Designing a minibinder against a Bdellovibrio protein

The target is an organic solvent tolerance-like N-terminal domain-containing protein from Bdellovibrio, and the sequence used may be just one domain of it.

Target sequence: MKKIVALTALLVSVSGLAHADQKLIECRGSILKDMSVSENYTVTLAESGDVRLEGQYKNSRDIVISASADVLQNDGEGLHLEAAKKRMGMVFSKQVLSIDYSSGKGYASDYSAAESLLKPKMVYLDSCTRL

The site lies mostly on strands. It offers aromatic and aliphatic side chains (V96, Y107, Y111, M122, Y124), polar ones (Q73, H80, S98) and charged ones (E82, K94, D100, K105). The minibinder has 75 residues and meets this surface with two helices and the loop between them.

Starting binder: SLYIKPLAEFLKEEIEKRGMSVSLIKRGLRYIQKEGFKDNEKVKEYLEEIEKAEDDEEKLEIAEKMVDYILEALQ

Computed backbone of the complex, before any changes:
Amino acid sequence: MKKIVALTALLVSVSGLAHADQKLIECRGSILKDMSVSENYTVTLAESGDVRLEGQYKNSRDIVISASADVLQNDGEGLHLEAAKKRMGMVFSKQVLSIDYSSGKGYASDYSAAESLLKPKMVYLDSCTRL
Amino acid sequence: SLYIKPLAEFLKEEIEKRGMSVSLIKRGLRYIQKEGFKDNEKVKEYLEEIEKAEDDEEKLEIAEKMVDYILEALQ
Repeated sequence: MKKIVALTALLVSVSGLAHADQKLIECRGSILKDMSVSENYTVTLAESGDVRLEGQYKNSRDIVISASADVLQNDGEGLHLEAAKKRMGMVFSKQVLSIDYSSGKGYASDYSAAESLLKPKMVYLDSCTRL
Repeated sequence: SLYIKPLAEFLKEEIEKRGMSVSLIKRGLRYIQKEGFKDNEKVKEYLEEIEKAEDDEEKLEIAEKMVDYILEALQ
């Protein structure tokens, strides 16, 4: 199963220099399913290997997909990542980022056991464009 | 597990309005299966039926039935 680390190595090797974050995708995003209140979001690959979905404002719902995520797809058709973070052998965080370029649609989810009883954080995505 | 319910609700709406590609819908349904319905034979049968259907409209009709079953089970 491919890992985000392989994605990071591919992108960094071209320059021969350490780079800051690499923008991969731009989307419209919203915490509301109907997108009635939306903002610009970017998907960025950090040097750590984390994949960050970040909104344009300070108070945006940002979702960070761990560098240890499984890369289910990363090609011209989509980006699909799944992650679980473990502590002491137990899963305490679950994350997904799925973007389909043909529809421009996507979604991201982040659930933390530390926020038990809280609903997962969701970001709904539209108009996604690969950069 | 309740953490997959918002995704299932979102997929239901997108299926109904034909707002999302079959590929992205299938990806979401497989994730839901893996996370909460791994040993559920009915969910497995729905996914198999979706794969066998040749027409995107038929796939979406089956997907709608599948997500309804999932949401009922998550109540």

All structures and effects here are model-based predictions, untested by experiment. Each variant is compared with the baseline, the best design so far, and every substitution is in the binder.

Problem: State whether F10W, in helix 1, is predicted to be favourable or unfavourable for binding.

Solution: Favourable. F10 rests against target Y107 and Y124. Tryptophan keeps both and also reaches target K33 and G106, so its larger ring probably covers this patch more fully. Elsewhere, binder E14 settles against target K105, while G28 loses a backbone hydrogen bond to target Y107. F10W enters the baseline.

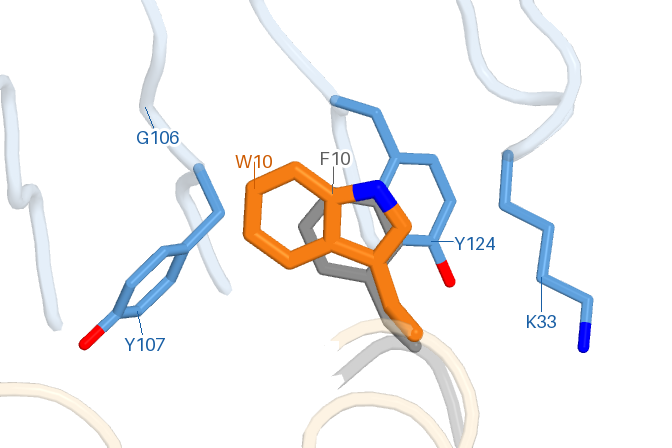
F10W with target K33, G106, Y107 and Y124; close-ups show the old side chain in gray, the new one in orange and target residues in blue. The close-ups each come from a single predicted structure, whose polar contacts are dashed; the text counts only contacts that most of the models share.

Problem: Good or bad for predicted binding: E9V in helix 1, S21H in the loop and E35K in helix 2?

Solution: Very bad. The complex can no longer be modelled reliably. In the baseline, E9 only grazes target K33, S21 hydrogen-bonds to target D100, and E35 forms a salt bridge with target K94. A lysine facing K94 could turn attraction into repulsion, but the three effects cannot be separated.

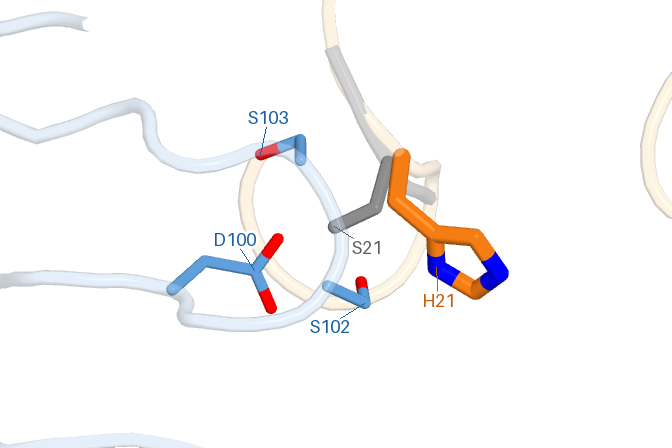
S21H, laid onto the baseline's pose, with target D100, S102 and S103.

Problem: What is the expected effect of E14R, in helix 1, on binding?

Solution: It is expected to diminish binding greatly. E14 lies against target K105 and forms a salt bridge with it. Arginine would put two positive charges together, a plausible reason why no dependable binding arrangement emerges.

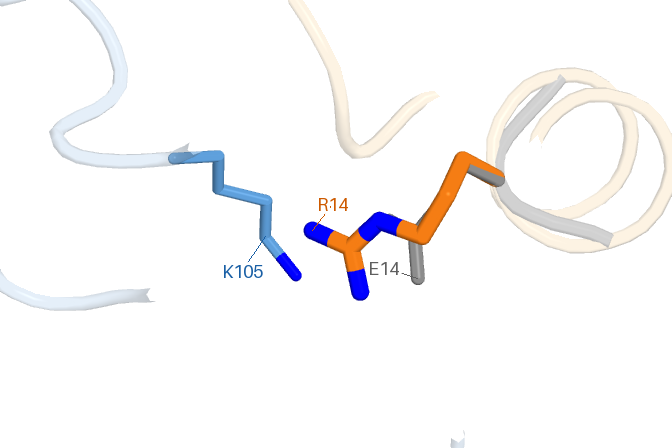
E14R, laid onto the baseline's pose, beside target K105.

Problem: State whether R27M, in helix 2, is predicted to be favourable or unfavourable.

Solution: Strongly unfavourable. R27 hydrogen-bonds to target Q73, S98 and the backbone of I99, and touches H80. Methionine keeps only the H80 contact, which probably leaves that polar cluster without a partner. Binder P6 also loses target P120 and M122, and a new salt bridge from E9 to target K33 does not compensate.

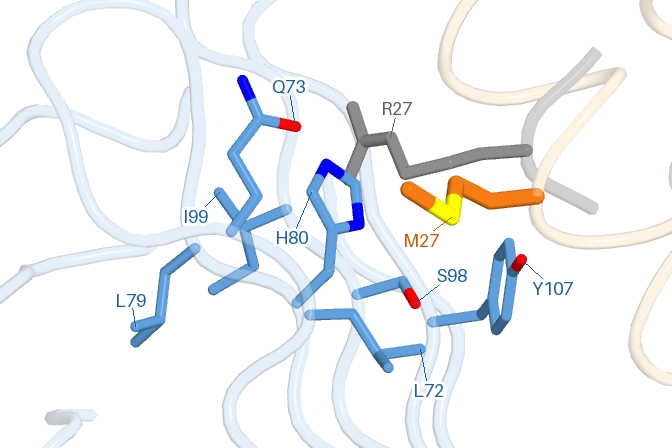
R27M with target L72, Q73, L79, H80, S98, I99 and Y107.

Problem: Is L7A, in helix 1, good or bad for predicted binding?

Solution: Very bad, and the binder's placement becomes uncertain. L7 leans on the ring of target Y107. Alanine is probably too short to reach it, leaving a gap in the hydrophobic packing.

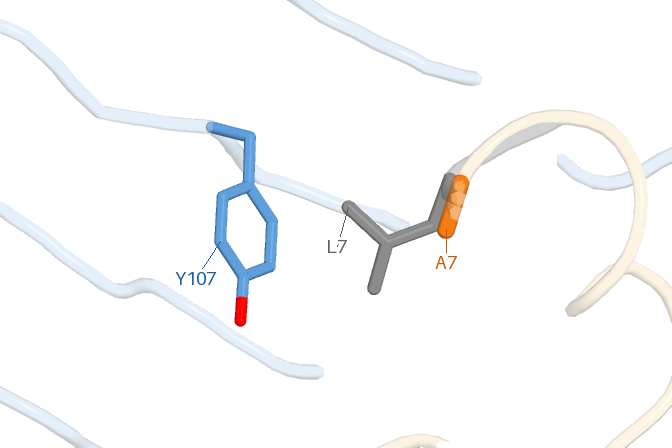
L7A, laid onto the baseline's pose, beside target Y107.

Problem: What effect are M20T in the loop and Y31R and E35I in helix 2 expected to have together?

Solution: They are expected to diminish binding sharply, with no reliable complex. In the baseline, M20 touches target K105, Y31 lies on target E82 and V96, and E35 pairs with target K94. The variant shortens the first, removes the ring of the second and the charge of the third. Any of these could matter.

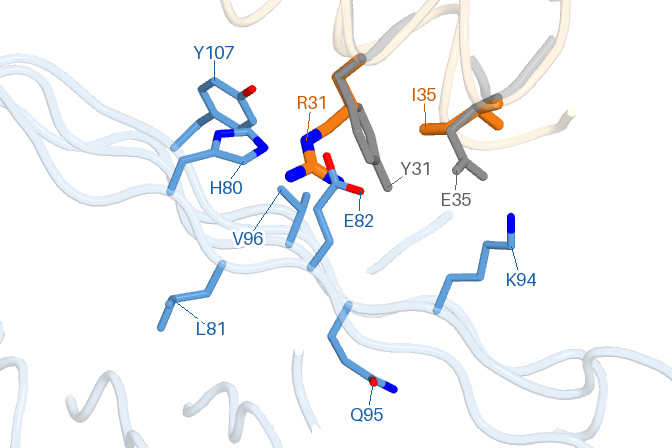
Y31R and E35I, laid onto the baseline's pose, with target H80, L81, E82, K94, Q95, V96 and Y107.

Problem: State whether E14M in helix 1, with L24R and R27M in helix 2, is predicted to be favourable or unfavourable.

Solution: Favourable. L24 sits against target S98, D100, K105 and Y107. R24 instead takes over the hydrogen bonds that R27 made to target Q73, S98 and the I99 backbone, while M27 lies against target L72, Q73 and H80. M14 gives up the salt bridge to target K105 but stays in contact.

In the binder loop, G19 gains a backbone hydrogen bond to target S103, and M20 reaches target G106 and Y107. Since R27M alone fares poorly, the likely lesson is that the polar cluster needs an arginine, which can come from either position. All three substitutions are carried forward.

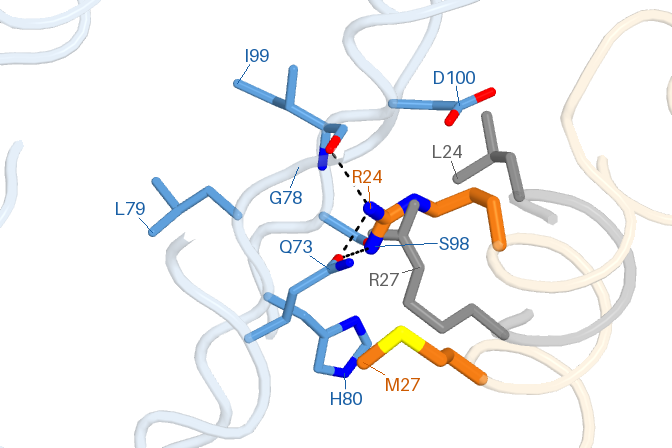
L24R and R27M with target Q73, G78, L79, H80, S98, I99 and D100.

Problem: Good or bad for predicted binding: returning to leucine with R24L?

Solution: Very bad. Leucine touches target I99, D100 and G106 but cannot make the hydrogen bonds of R24. Binder P6 and M20 lose contacts too. With methionine at 27, neither position now offers an arginine, which supports the idea that the previous gain depends on R24.

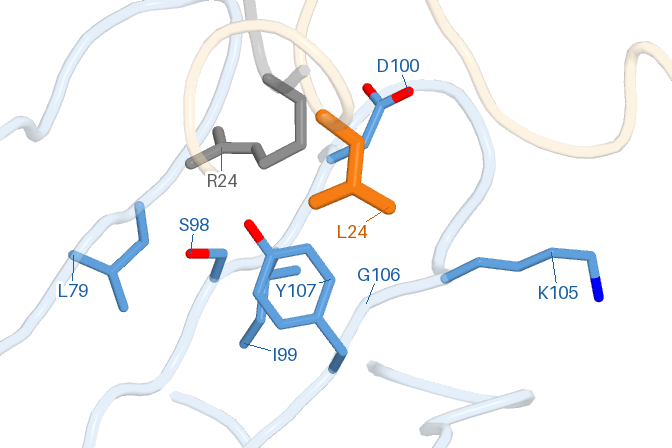
R24L with target L79, S98, I99, D100, K105, G106 and Y107.

Problem: What is the expected effect of S21N, in the loop?

Solution: It is expected to diminish binding. S21 hydrogen-bonds to target D100 through both backbone and side chain. Asparagine bonds to target D100 and S102, but the backbone bond goes. Binder G19 also loses target S103, and M20 loses target G106 and Y107, suggesting that the larger side chain unseats the loop.

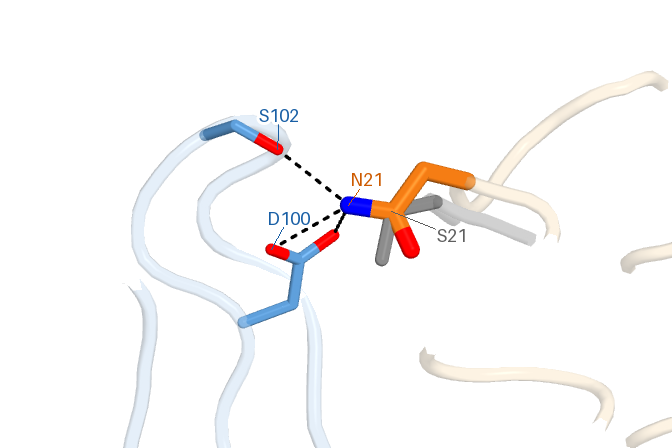
S21N with target D100 and S102.

Problem: State whether L7Y in helix 1, with R24A and Y31F in helix 2, is predicted to be favourable or unfavourable.

Solution: Strongly unfavourable. Y7 still meets target Y107, and F31 still meets target E82 and V96. A24, however, loses all the arginine's hydrogen bonds and touches only target D100, while binder M20 slips off target G106 and Y107. Losing the arginine is a likely contributor, though the other substitutions may share the cost.

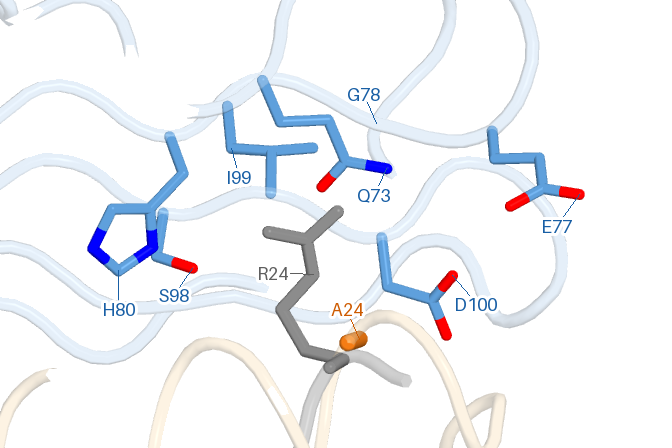
R24A with target Q73, E77, G78, H80, S98, I99 and D100.

Problem: Is Y31F on its own good or bad for predicted binding?

Solution: Very bad. Phenylalanine keeps the tyrosine's contacts with target E82 and V96 and adds Y111, so local contacts do not explain the result. Further away, binder P6 loses target M122, and M20 loses target G106 and Y107. The hydroxyl appears to matter, although no hydrogen bond is seen for it.

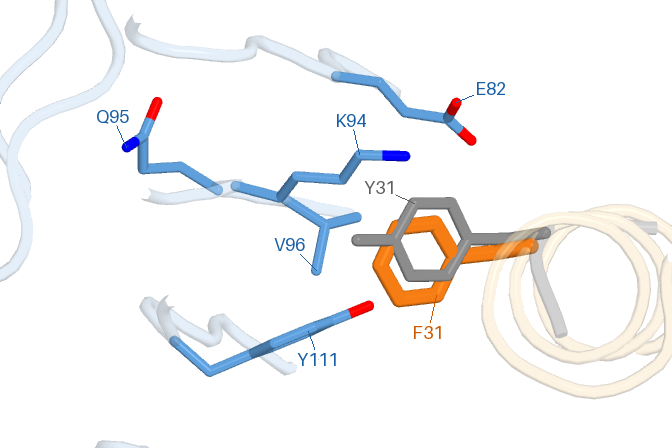
Y31F with target E82, K94, Q95, V96 and Y111.

Problem: How are Y3D and P6V in helix 1, with S21K in the loop, expected to affect binding?

Solution: They are expected to diminish it greatly, leaving the binder without a dependable position. In the baseline, Y3 covers target Y111 and P120, P6 meets target P120 and M122, and S21 bonds to target D100. Aspartate seems ill suited to that hydrophobic patch, and lysine may crowd the loop, but neither is tested alone.

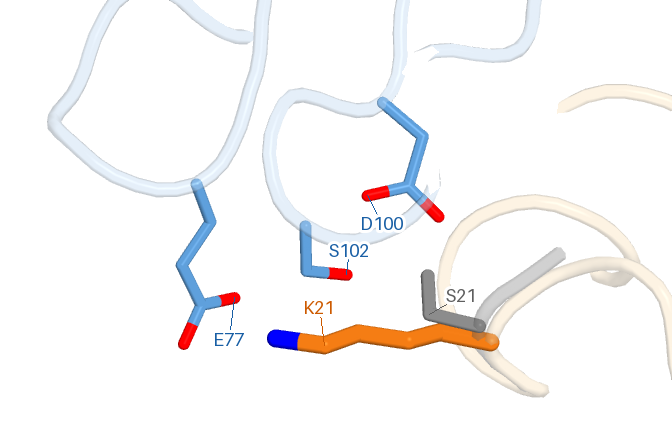
S21K with target E77, D100 and S102.

Problem: State whether M20F, in the loop, is predicted to be favourable or unfavourable.

Solution: Favourable. M20 lies against target K105, G106 and Y107, and phenylalanine keeps all three while adding D100. A flat, rigid ring probably sits well over the side-chain-free G106. Binder R24 gains a salt bridge with target D100, while S21 gives up its side-chain hydrogen bond to it and keeps the backbone one. M20F joins the baseline.

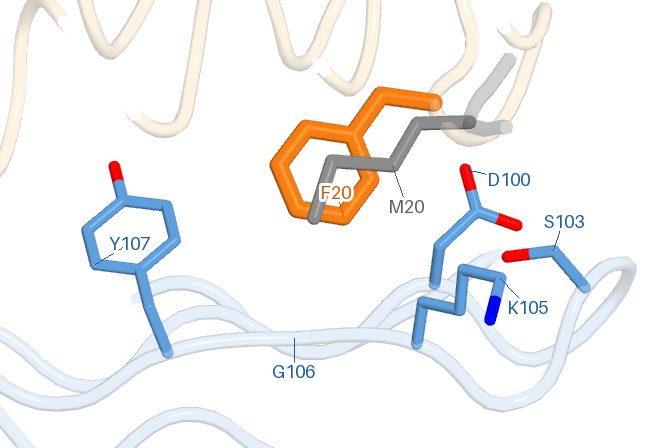
M20F with target D100, S103, K105, G106 and Y107.

Problem: Good or bad for predicted binding: W10Q in helix 1, G19T in the loop and Y31R in helix 2?

Solution: Very bad, with no trustworthy model of the complex. Baseline W10 contacts target K33, Y107 and Y124 and hydrogen-bonds to the G106 backbone. G19 bonds to target S103, and Y31 lies on target E82 and V96. Losing two aromatic rings may be costly, and threonine may not suit the glycine's backbone shape.

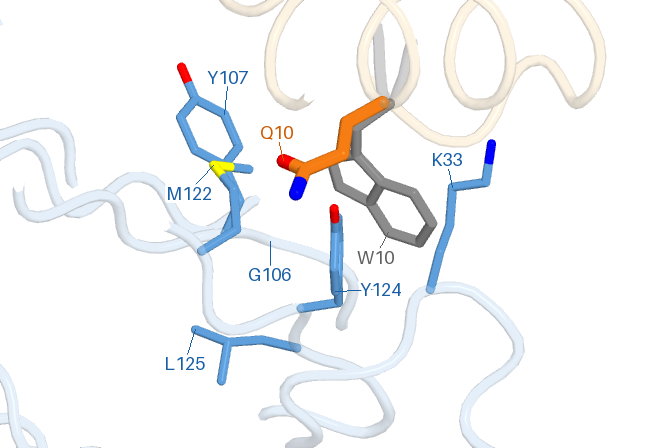
W10Q, laid onto the baseline's pose, with target K33, G106, Y107, M122, Y124 and L125.

Problem: What is the expected effect of P6A and W10F in helix 1, with R24L in helix 2?

Solution: They are expected to diminish binding severely, and no reliable arrangement is found. P6 touches target M122 in the baseline. Phenylalanine lacks the ring NH with which W10 can bond to target G106, and leucine cannot replace the polar bonds of R24. The last two undo parts of earlier gains, but their shares here are unknown.

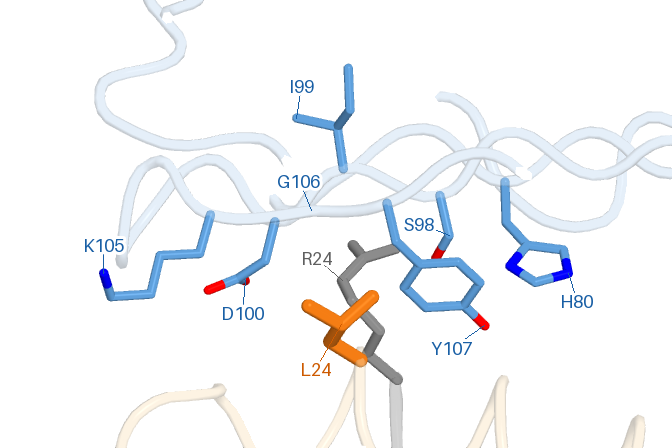
R24L with target H80, S98, I99, D100, K105, G106 and Y107.

Problem: State whether E35D, in helix 2, is predicted to be favourable or unfavourable.

Solution: Unfavourable. Aspartate keeps both the contact and the salt bridge with target K94, and the only loss is between binder M27 and target L72. The shorter side chain may tug the helix out of place, and aspartate generally suits helices less well, but the contacts leave the cause open.

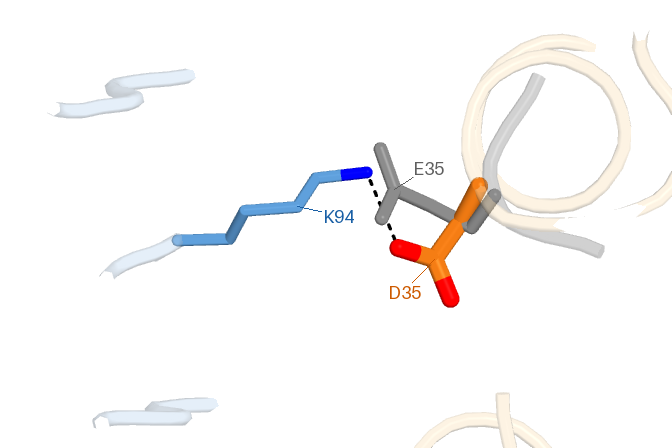
E35D beside target K94.

Problem: Is R24P, in helix 2, good or bad for predicted binding?

Solution: Very bad; the binder cannot be placed with confidence. R24 hydrogen-bonds to target Q73, S98 and the backbones of L79 and I99, and pairs with D100. Proline offers none of this and may also distort the helix.

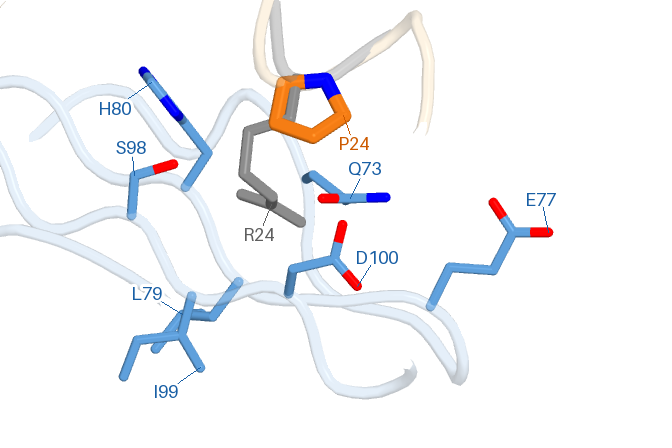
R24P, laid onto the baseline's pose, with target Q73, E77, L79, H80, S98, I99 and D100.

Problem: What effect are F20M in the loop and G28F and Y31E in helix 2 expected to have?

Solution: They are expected to diminish binding greatly, giving no dependable complex. F20M reverses the latest gain. G28 just brushes target Y107, where a bulky ring may not fit, and Y31E replaces a ring with a negative charge beside target E82. These possible costs cannot be told apart.

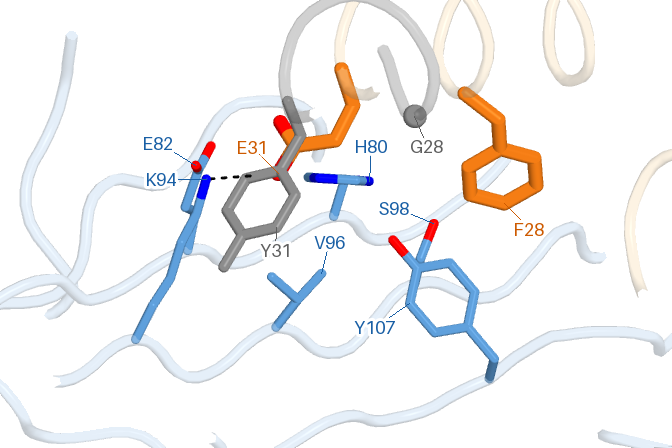
Y31E and G28F with target H80, E82, K94, V96, S98 and Y107.

Problem: State whether E9L in helix 1, with G28K and E35Q in helix 2, is predicted to be favourable or unfavourable.

Solution: Strongly unfavourable, and the binding arrangement is uncertain. Baseline E9 and G28 make only faint contact with target K33 and Y107, respectively. Lysine at 28 may crowd the interface, and glutamine at 35 cannot form the salt bridge with target K94, though no single cause is established.

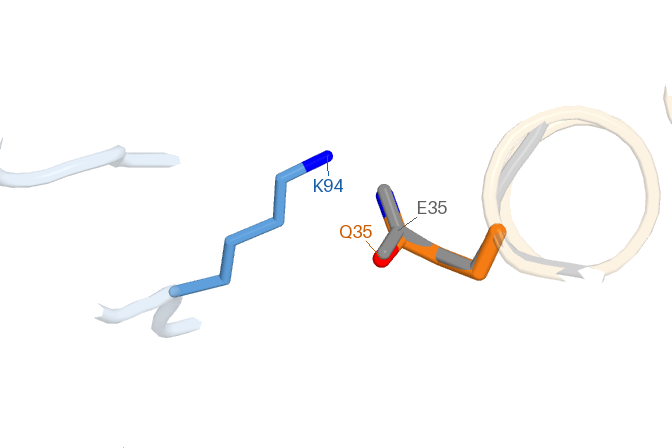
E35Q, laid onto the baseline's pose, beside target K94.

The best design overall is the M20F variant, which carries F10W, E14M, M20F, L24R and R27M. It is predicted to bind far better than the starting design, and its interface is modelled with confidence.

Final binder: SLYIKPLAEWLKEMIEKRGFSVSRIKMGLRYIQKEGFKDNEKVKEYLEEIEKAEDDEEKLEIAEKMVDYILEALQ

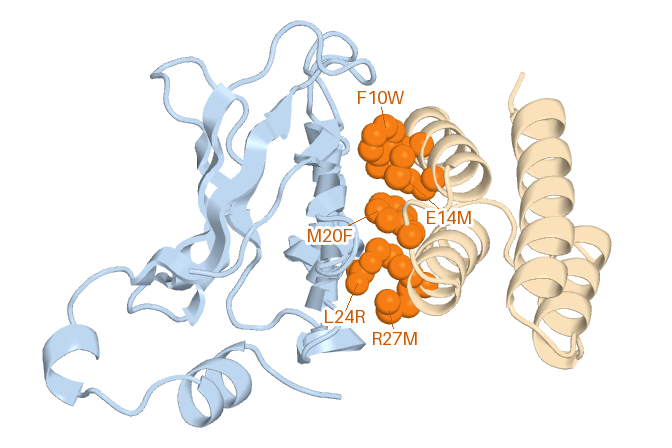
The whole final complex, with the target in pale blue, the binder in pale orange and side chains that differ from the start as orange spheres.

The predictions favour a binder that surrounds target Y107 with sizeable hydrophobic side chains: leucine at 7, tryptophan at 10 and phenylalanine at 20. They also favour an arginine reaching target Q73, S98 and the I99 backbone. In the best design it comes from position 24 and also pairs with target D100, while methionine at 27 lies against target L72 and H80. Tyrosine is preferred at 31, over target E82 and V96, glutamate at 35, facing target K94, and serine at 21, beside target D100. Binder Y3, P6, G19 and K34 add contacts whose individual worth is untested.

The predictions argue against leaving the polar cluster without an arginine, shrinking L7, or placing a positive charge at 14, where glutamate or methionine is accommodated beside target K105. Bulk at 28 and loss of the charge at 35 are also suspect, though tested only in combinations. Even the conservative Y31F, E35D and S21N are computed to weaken binding, so similar chemistry is no guarantee of a similar fit on this target.